The target is an RNA-binding S4 domain-containing protein from an Erysipelotrichia bacterium.

Target sequence: MIVKINTEYIELQQFLKLTDWISSGGEAKIAVKKLKIKIDGAEENRRGRKIYPGSIVEIENKKYEVK

Starting nanobody, numbered sequentially along its chain: QVQLVESGGGLVQAGGSLRLSCAASGNISNLNIRGWYRQTPGSQRELVATINSIEIDDAGNTNYVDSVKGRFTISGDNAKNTVYLQMSSLKPEDTAVYYCNLELFPPGGSGSYNYWGQGTQVTVSS

Structure prediction before any mutation:
Amino acid sequence: MIVKINTEYIELQQFLKLTDWISSGGEAKIAVKKLKIKIDGAEENRRGRKIYPGSIVEIENKKYEVK
Amino acid sequence: QVQLVESGGGLVQAGGSLRLSCAASGNISNLNIRGWYRQTPGSQRELVATINSIEIDDAGNTNYVDSVKGRFTISGDNAKNTVYLQMSSLKPEDTAVYYCNLELFPPGGSGSYNYWGQGTQVTVSS
Repeated sequence: MIVKINTEYIELQQFLKLTDWISSGGEAKIAVKKLKIKIDGAEENRRGRKIYPGSIVEIENKKYEVK
Repeated sequence: QVQLVESGGGLVQAGGSLRLSCAASGNISNLNIRGWYRQTPGSQRELVATINSIEIDDAGNTNYVDSVKGRFTISGDNAKNTVYLQMSSLKPEDTAVYYCNLELFPPGGSGSYNYWGQGTQVTVSS
């Protein structure tokens, strides 16, 4: 999937909310521990991680190319 | 601080068209979801349509309640901080007060901020 953002970057917690993995920002702390998340091939569990255009985000079995 | 101003409501015959506009004053450069809701007396406010600031190529960035699919189109003009609802093939059942909504997601993880307009009346006569 391709995710096009209109900002310089998106934080992982914003990404989870705007792609409907969580229903509110308060869920992000638990979600990053529960979900299998990789950014550019590396495991990620920091909800404030900045994701820039060009990165690949993997959540469970779904793969997103951020542009 | 963001303020939302709706316009474009009014009286229209069934089968007609209207275009609602919602202009935002203030800084909305953050990630956001904008939408339209409607309410009739004695009922809860109902989602009509949303547009997400991010675009996902399989899911798109818009969502509609089933009763308006194929008749209403939500769109945005980021240069004007404005979201539109193009309403076509209007039915008497579409008569309601229509409200604009903005949900902002600023960085830093404190959740989101919701803003609402004061509403604009749409009346569809048979």

Every structure and binding outcome here is computed, and none is measured in an assay.

Problem: Is binding to the target diminished in the nanobody's Gly109Phe + Ser112Gln variant?

Solution: No, predicted binding is enhanced, and this variant becomes the baseline. The starting nanobody has no reliably modelled position on the target, whereas this one docks. In CDR3, Phe109 grazes target Glu11 and Gln13, and Gln112 hydrogen-bonds to the backbone of target Gly25. Both side chains offer more reach than their predecessors, but neither can be credited alone.

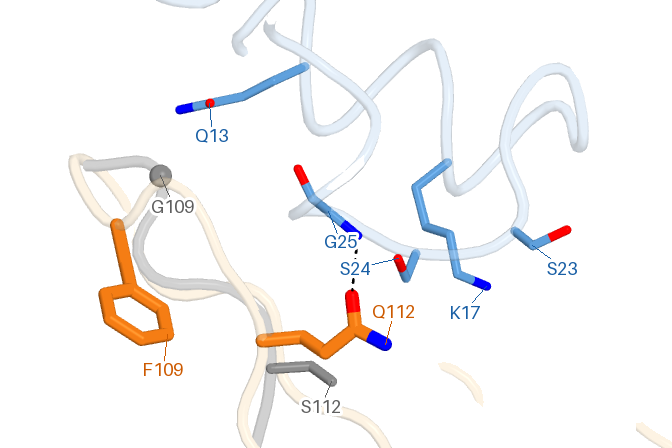
Gly109Phe + Ser112Gln near target Gln13, Lys17 and Gly25, with old side chains gray, new ones orange and target residues blue. Only one of the repeated predictions is pictured each time, with dashes for its possible hydrogen bonds; the text goes by what most predictions agree on, which may be fewer bonds.

Problem: Does the Ile33Tyr + Asp57Ala variant bind more tightly or more loosely than the baseline?

Solution: Far more loosely, by prediction. In the baseline, Ile33 of CDR1 rests against target Leu18, while Asp57 of CDR2 lies against target Ile2 and hydrogen-bonds to its backbone. The variant has no dependable docking position. Tyrosine may crowd Leu18, or alanine may give up useful contact.

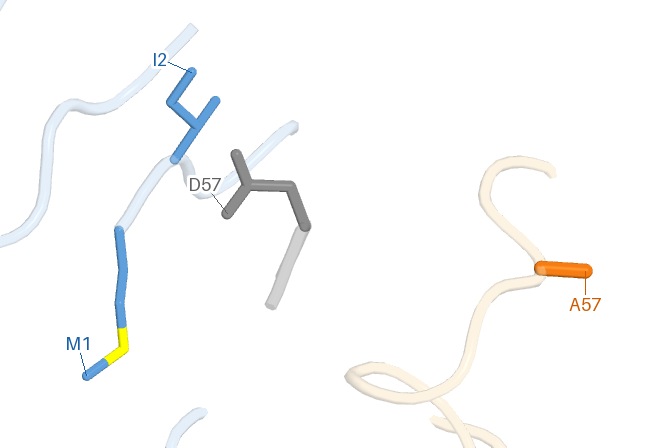
Asp57Ala beside target Met1 and Ile2, overlaid on the baseline pose.

Problem: Is binding impaired by Asn32Ile + Asn52Trp + Pro106Tyr?

Solution: Yes, predicted binding is severely impaired. Baseline Asn32 brushes target Leu18, Asn52 hydrogen-bonds to that residue's backbone, and the backbone of Pro106 bonds to target Gln14. The variant cannot be placed with confidence. Tryptophan may be too bulky for the asparagine's niche, and losing proline may loosen CDR3.

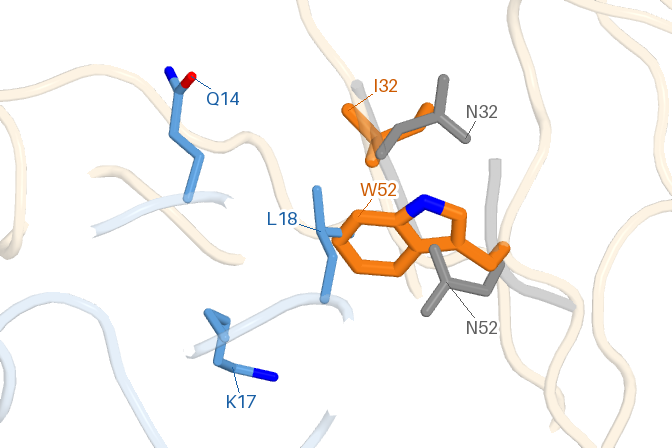
Asn52Trp and Asn32Ile near target Gln14, Lys17 and Leu18, overlaid on the baseline pose.

Problem: What consequence does Leu31Tyr + Asn32Gly + Asp58Lys have for binding?

Solution: Predicted binding becomes much weaker. Leu31 of CDR1 normally nestles among target Thr7, Ile10, Gln14 and Leu18, whereas Asn32 and Asp58 only skim target Leu18 and Met1, respectively. No convincing complex remains. Leu31 has the most contact to lose, making a poorly fitting tyrosine a plausible but unproven cause.

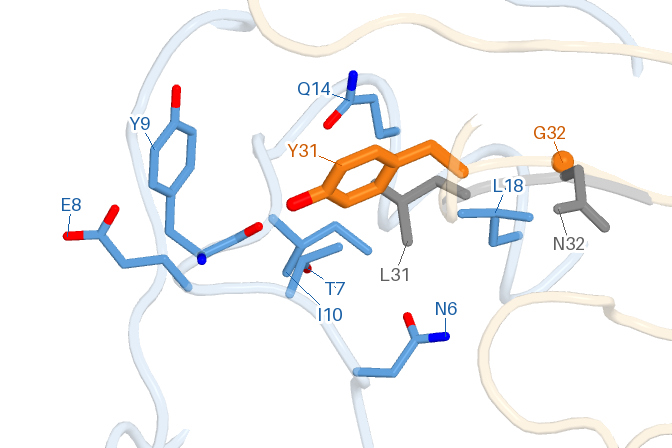
Leu31Tyr + Asn32Gly near target Thr7, Ile10, Gln14 and Leu18, overlaid on the baseline pose.

Problem: Is binding diminished in the Asn30Ser + Leu31Asp + Phe105Tyr variant?

Solution: Yes, greatly diminished in the prediction. Baseline Asn30 lightly touches target Asn6 and Thr7. Phe105 of CDR3 lies on target Lys17 and Leu18, and its backbone bonds to target Gln14. The variant's placement is uncertain. Putting a charge in Leu31's largely nonpolar site is probably costly, though the other replacements may contribute.

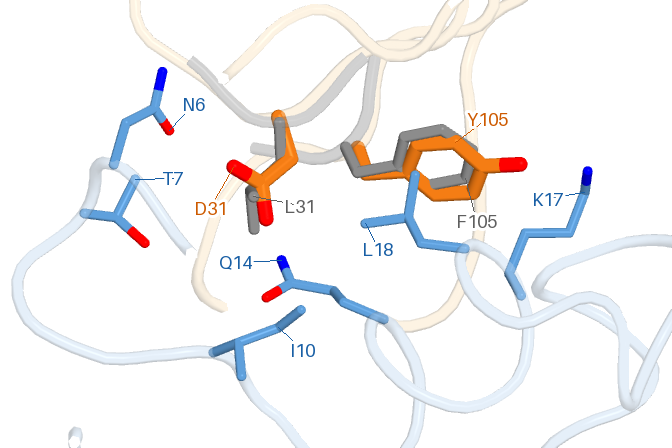
Phe105Tyr and Leu31Asp near target Ile10, Gln14, Lys17 and Leu18, overlaid on the baseline pose.

Problem: Does the Ile33Trp + Asp57Met variant bind more tightly or more loosely than the baseline?

Solution: It is predicted to bind far more loosely. With no reliable docking, neither Ile33's contact with target Leu18 nor Asp57's bonds to target Ile2 have a clear counterpart. A large ring at position 33 again accompanies the loss, suggesting limited room, but position 57 also changes both times.

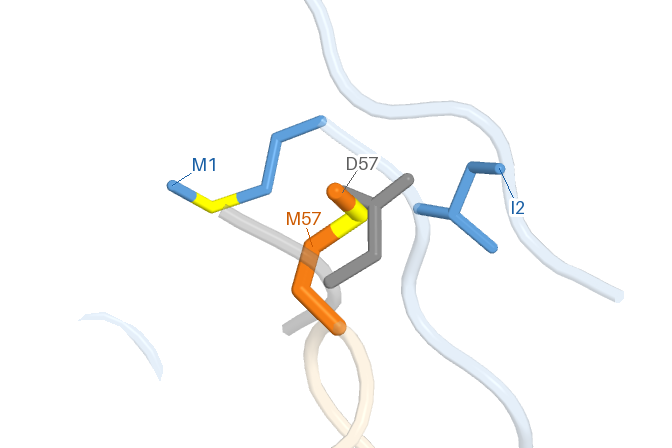
Asp57Met beside target Met1 and Ile2.

Problem: Is binding impaired by Asp58Pro?

Solution: Not at all; predicted binding is enhanced, and Pro58 joins the baseline. Proline only grazes target Met1, as aspartate does, so its own contact does not explain the gain. Its ring restricts the backbone and may steady CDR2, where neighboring Asp57 now forms a salt bridge with target Lys4.

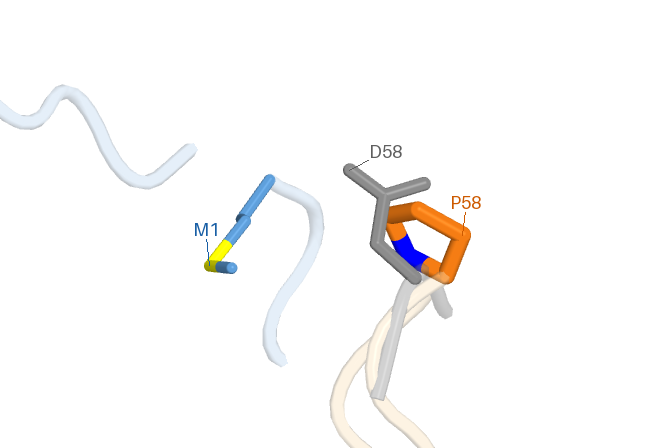
Asp58Pro beside target Met1.

Problem: What consequence does Asn52Leu + Glu55Asn + Phe105Ser have for binding?

Solution: Computed binding becomes much weaker. Baseline Glu55 lies against target Lys4 and pairs with it backbone to backbone. Leucine cannot reproduce Asn52's side-chain hydrogen bonding, and serine offers little of Phe105's nonpolar surface to target Lys17 and Leu18. The variant finds no trustworthy position, and any of the three replacements could be responsible.

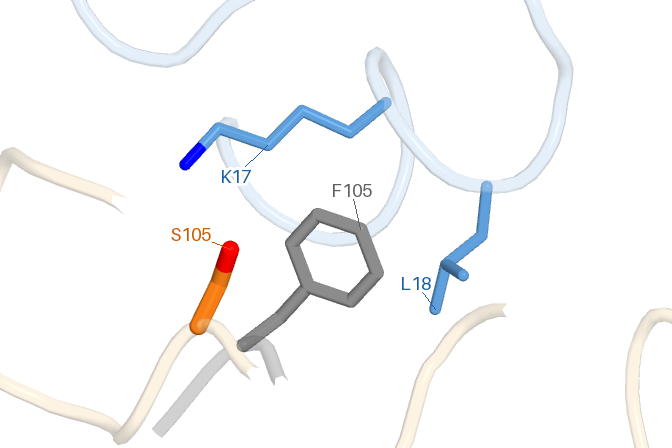
Phe105Ser near target Lys17 and Leu18, overlaid on the baseline pose.

Problem: Is binding diminished in the Asp57Glu variant?

Solution: No, predicted binding is about the same, and the baseline stands. The longer acid keeps both the backbone pairing with target Ile2 and the salt bridge to target Lys4. Nearby, the nanobody's Ile54 loses contact with target Ile5, at no evident net cost.

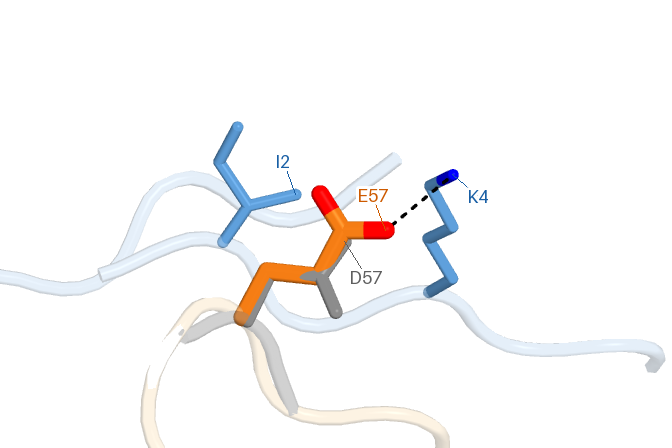
Asp57Glu beside target Ile2 and Lys4.

Problem: Does the Asn52Gly + Pro58Arg variant bind more tightly or more loosely than the baseline?

Solution: Far more loosely, according to the model, which can no longer dock it convincingly. Glycine removes the side chain that bonds to the backbone of target Leu18, and arginine gives up proline's rigidity beside target Met1. Either could unsettle CDR2.

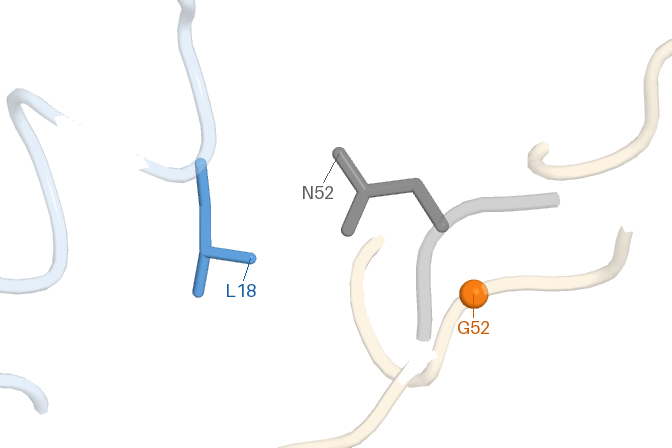
Asn52Gly beside target Leu18.

Problem: Is binding impaired by Asn30Gly + Asp57Phe?

Solution: No, predicted binding is roughly preserved, and the baseline is retained. Asn30's packing against target Thr7 dwindles to light contact with target Asn6 and Thr7. Phe57 loses the salt bridge to target Lys4 but keeps the backbone bond to target Ile2. The backbone at position 57 thus seems to matter more than the charge, which casts further suspicion on position 33 in the earlier pairs.

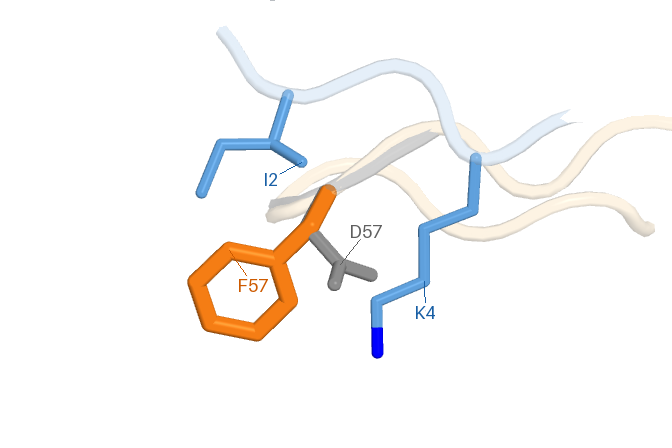
Asp57Phe beside target Ile2 and Lys4.

Problem: What consequence does Leu31Ser + Glu55Thr + Pro58Arg have for binding?

Solution: Predicted binding becomes much weaker, with no settled complex. Serine shrinks the side chain that fills the site around target Ile10 and Leu18, threonine shortens the one lying along target Lys4, and the proline near target Met1 is gone. Their separate effects cannot be told apart here.

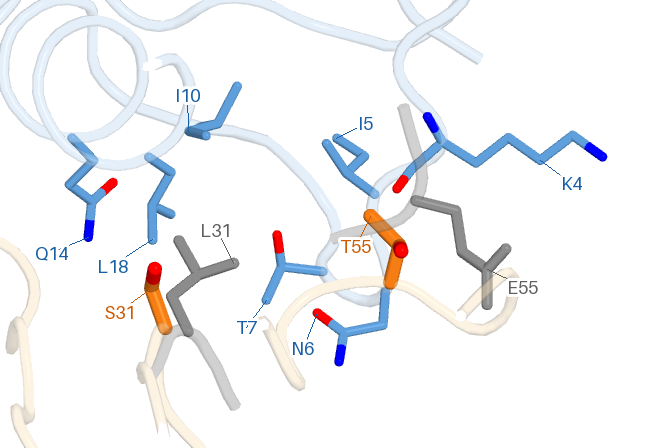
Leu31Ser + Glu55Thr near target Lys4, Thr7, Ile10 and Leu18, overlaid on the baseline pose.

Problem: Is binding diminished in the Asp57Glu + Phe105Val + Tyr113Glu variant?

Solution: No, predicted binding is greatly enhanced, and all three replacements enter the baseline. Val105 keeps phenylalanine's backbone bond to target Gln14 and its packing against target Lys17 and Leu18, and now packs against Gln14 too. The nanobody's Phe109 gains contact with target Lys17 and Gly25, so the smaller valine may let CDR3 settle closer. Glu57 retains aspartate's interactions, and position 113 makes no lasting target contact before or after. Asp57Glu alone changes little, which points toward the CDR3 pair without separating them.

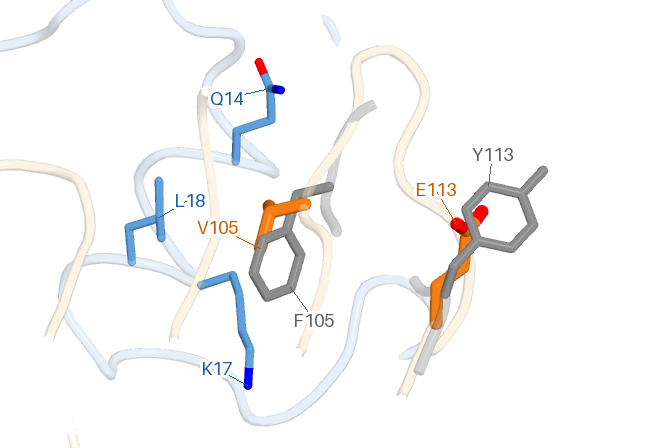
Phe105Val + Tyr113Glu, shown with target Gln14, Lys17 and Leu18.

Problem: Does the Leu31Ser variant bind more tightly or more loosely than the baseline?

Solution: It is expected to bind far more loosely. This replacement alone is enough to abolish reliable docking. Small, polar serine presumably cannot fill the space among target Thr7, Ile10, Gln14 and Leu18. Together with the tyrosine and aspartate variants, this suggests a site suited to a medium-sized aliphatic side chain.

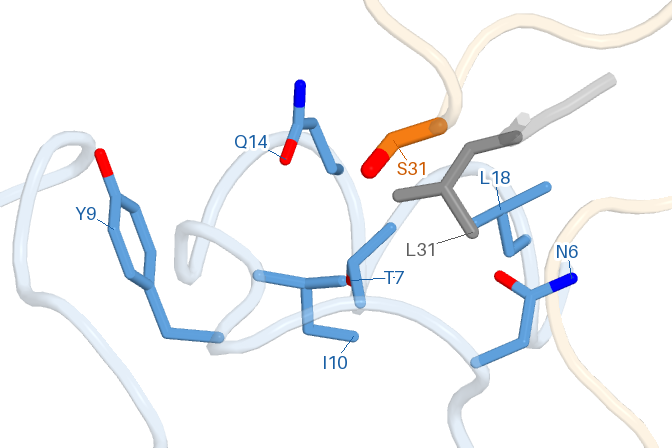
Leu31Ser among target Thr7, Ile10, Gln14 and Leu18.

Problem: Is binding impaired by Gly108Arg?

Solution: Yes, predicted binding is severely impaired. The backbone of Gly108 hydrogen-bonds to target Glu11. Arginine might seem a natural partner for that acid, yet the variant has no credible placement. The loop probably needs glycine's small size or backbone freedom to approach so closely.

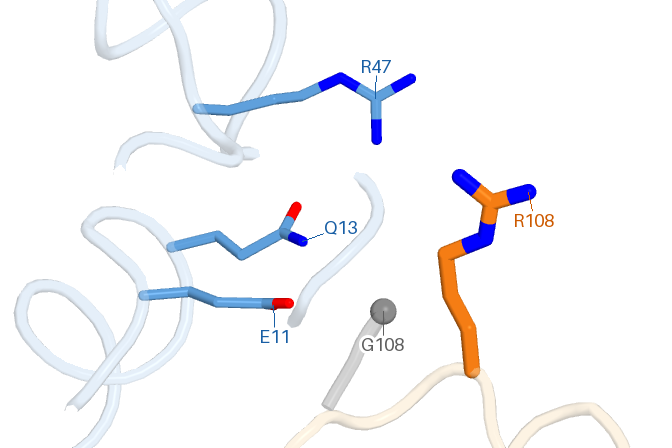
Gly108Arg near target Glu11, Gln13 and Arg47, overlaid on the baseline pose.

Problem: What consequence does Phe109Tyr have for binding?

Solution: Essentially none in the prediction, so Phe109 stays. Phenylalanine lies against target Gln14, Lys17 and Gly25. Tyrosine keeps the last two, trades Gln14 for target Gln13 and Ser24, and hydrogen-bonds to the Gly25 backbone. The new bond may merely repay the cost of taking a hydroxyl out of water.

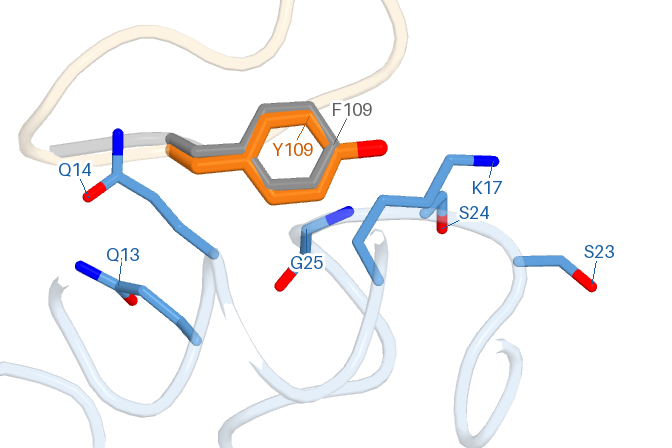
Phe109Tyr near target Gln13, Gln14, Lys17, Ser24 and Gly25.

The best design overall carries Asp57Glu + Asp58Pro + Phe105Val + Gly109Phe + Ser112Gln + Tyr113Glu. It has a confidently modelled interface and is predicted to bind far better than the starting nanobody.

Final sequence: QVQLVESGGGLVQAGGSLRLSCAASGNISNLNIRGWYRQTPGSQRELVATINSIEIEPAGNTNYVDSVKGRFTISGDNAKNTVYLQMSSLKPEDTAVYYCNLELVPPGFSGQENYWGQGTQVTVSS

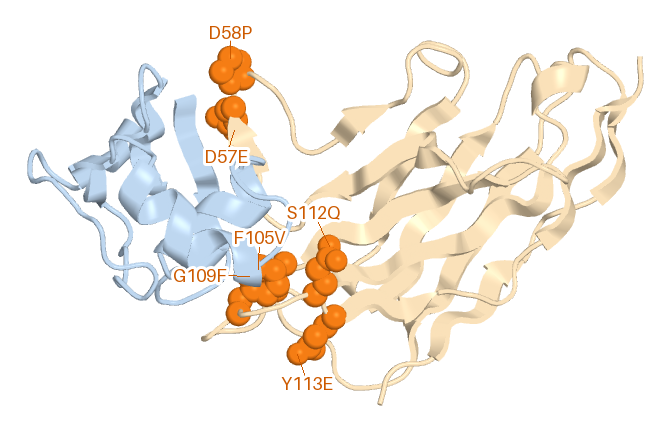
The final complex, with the target pale blue, the nanobody pale orange and side chains that differ from the start as orange spheres.

The predictions favor compact nonpolar side chains around target Leu18. Leu31 has the clearest support, joined by Ile33, Ile54 and Val105, while Asn52 supplies a hydrogen bond to the Leu18 backbone. Along the target's first strand, they favor backbone pairing from positions 55 and 57 to target Lys4 and Ile2, with proline at 58. Either acid suits position 57, and its charge appears dispensable. In CDR3, the favored arrangement has Glu103 forming a salt bridge with target Lys17, glycine at 108 beside target Glu11, and phenylalanine or tyrosine at 109 against target Lys17 and Gly25.

The predictions argue most directly against serine at 31 and arginine at 108. Large rings at 31 or 33, a charge at 31, and the loss of Asn52, Glu55 or Pro58 also look risky, though these are seen only in combination with other replacements.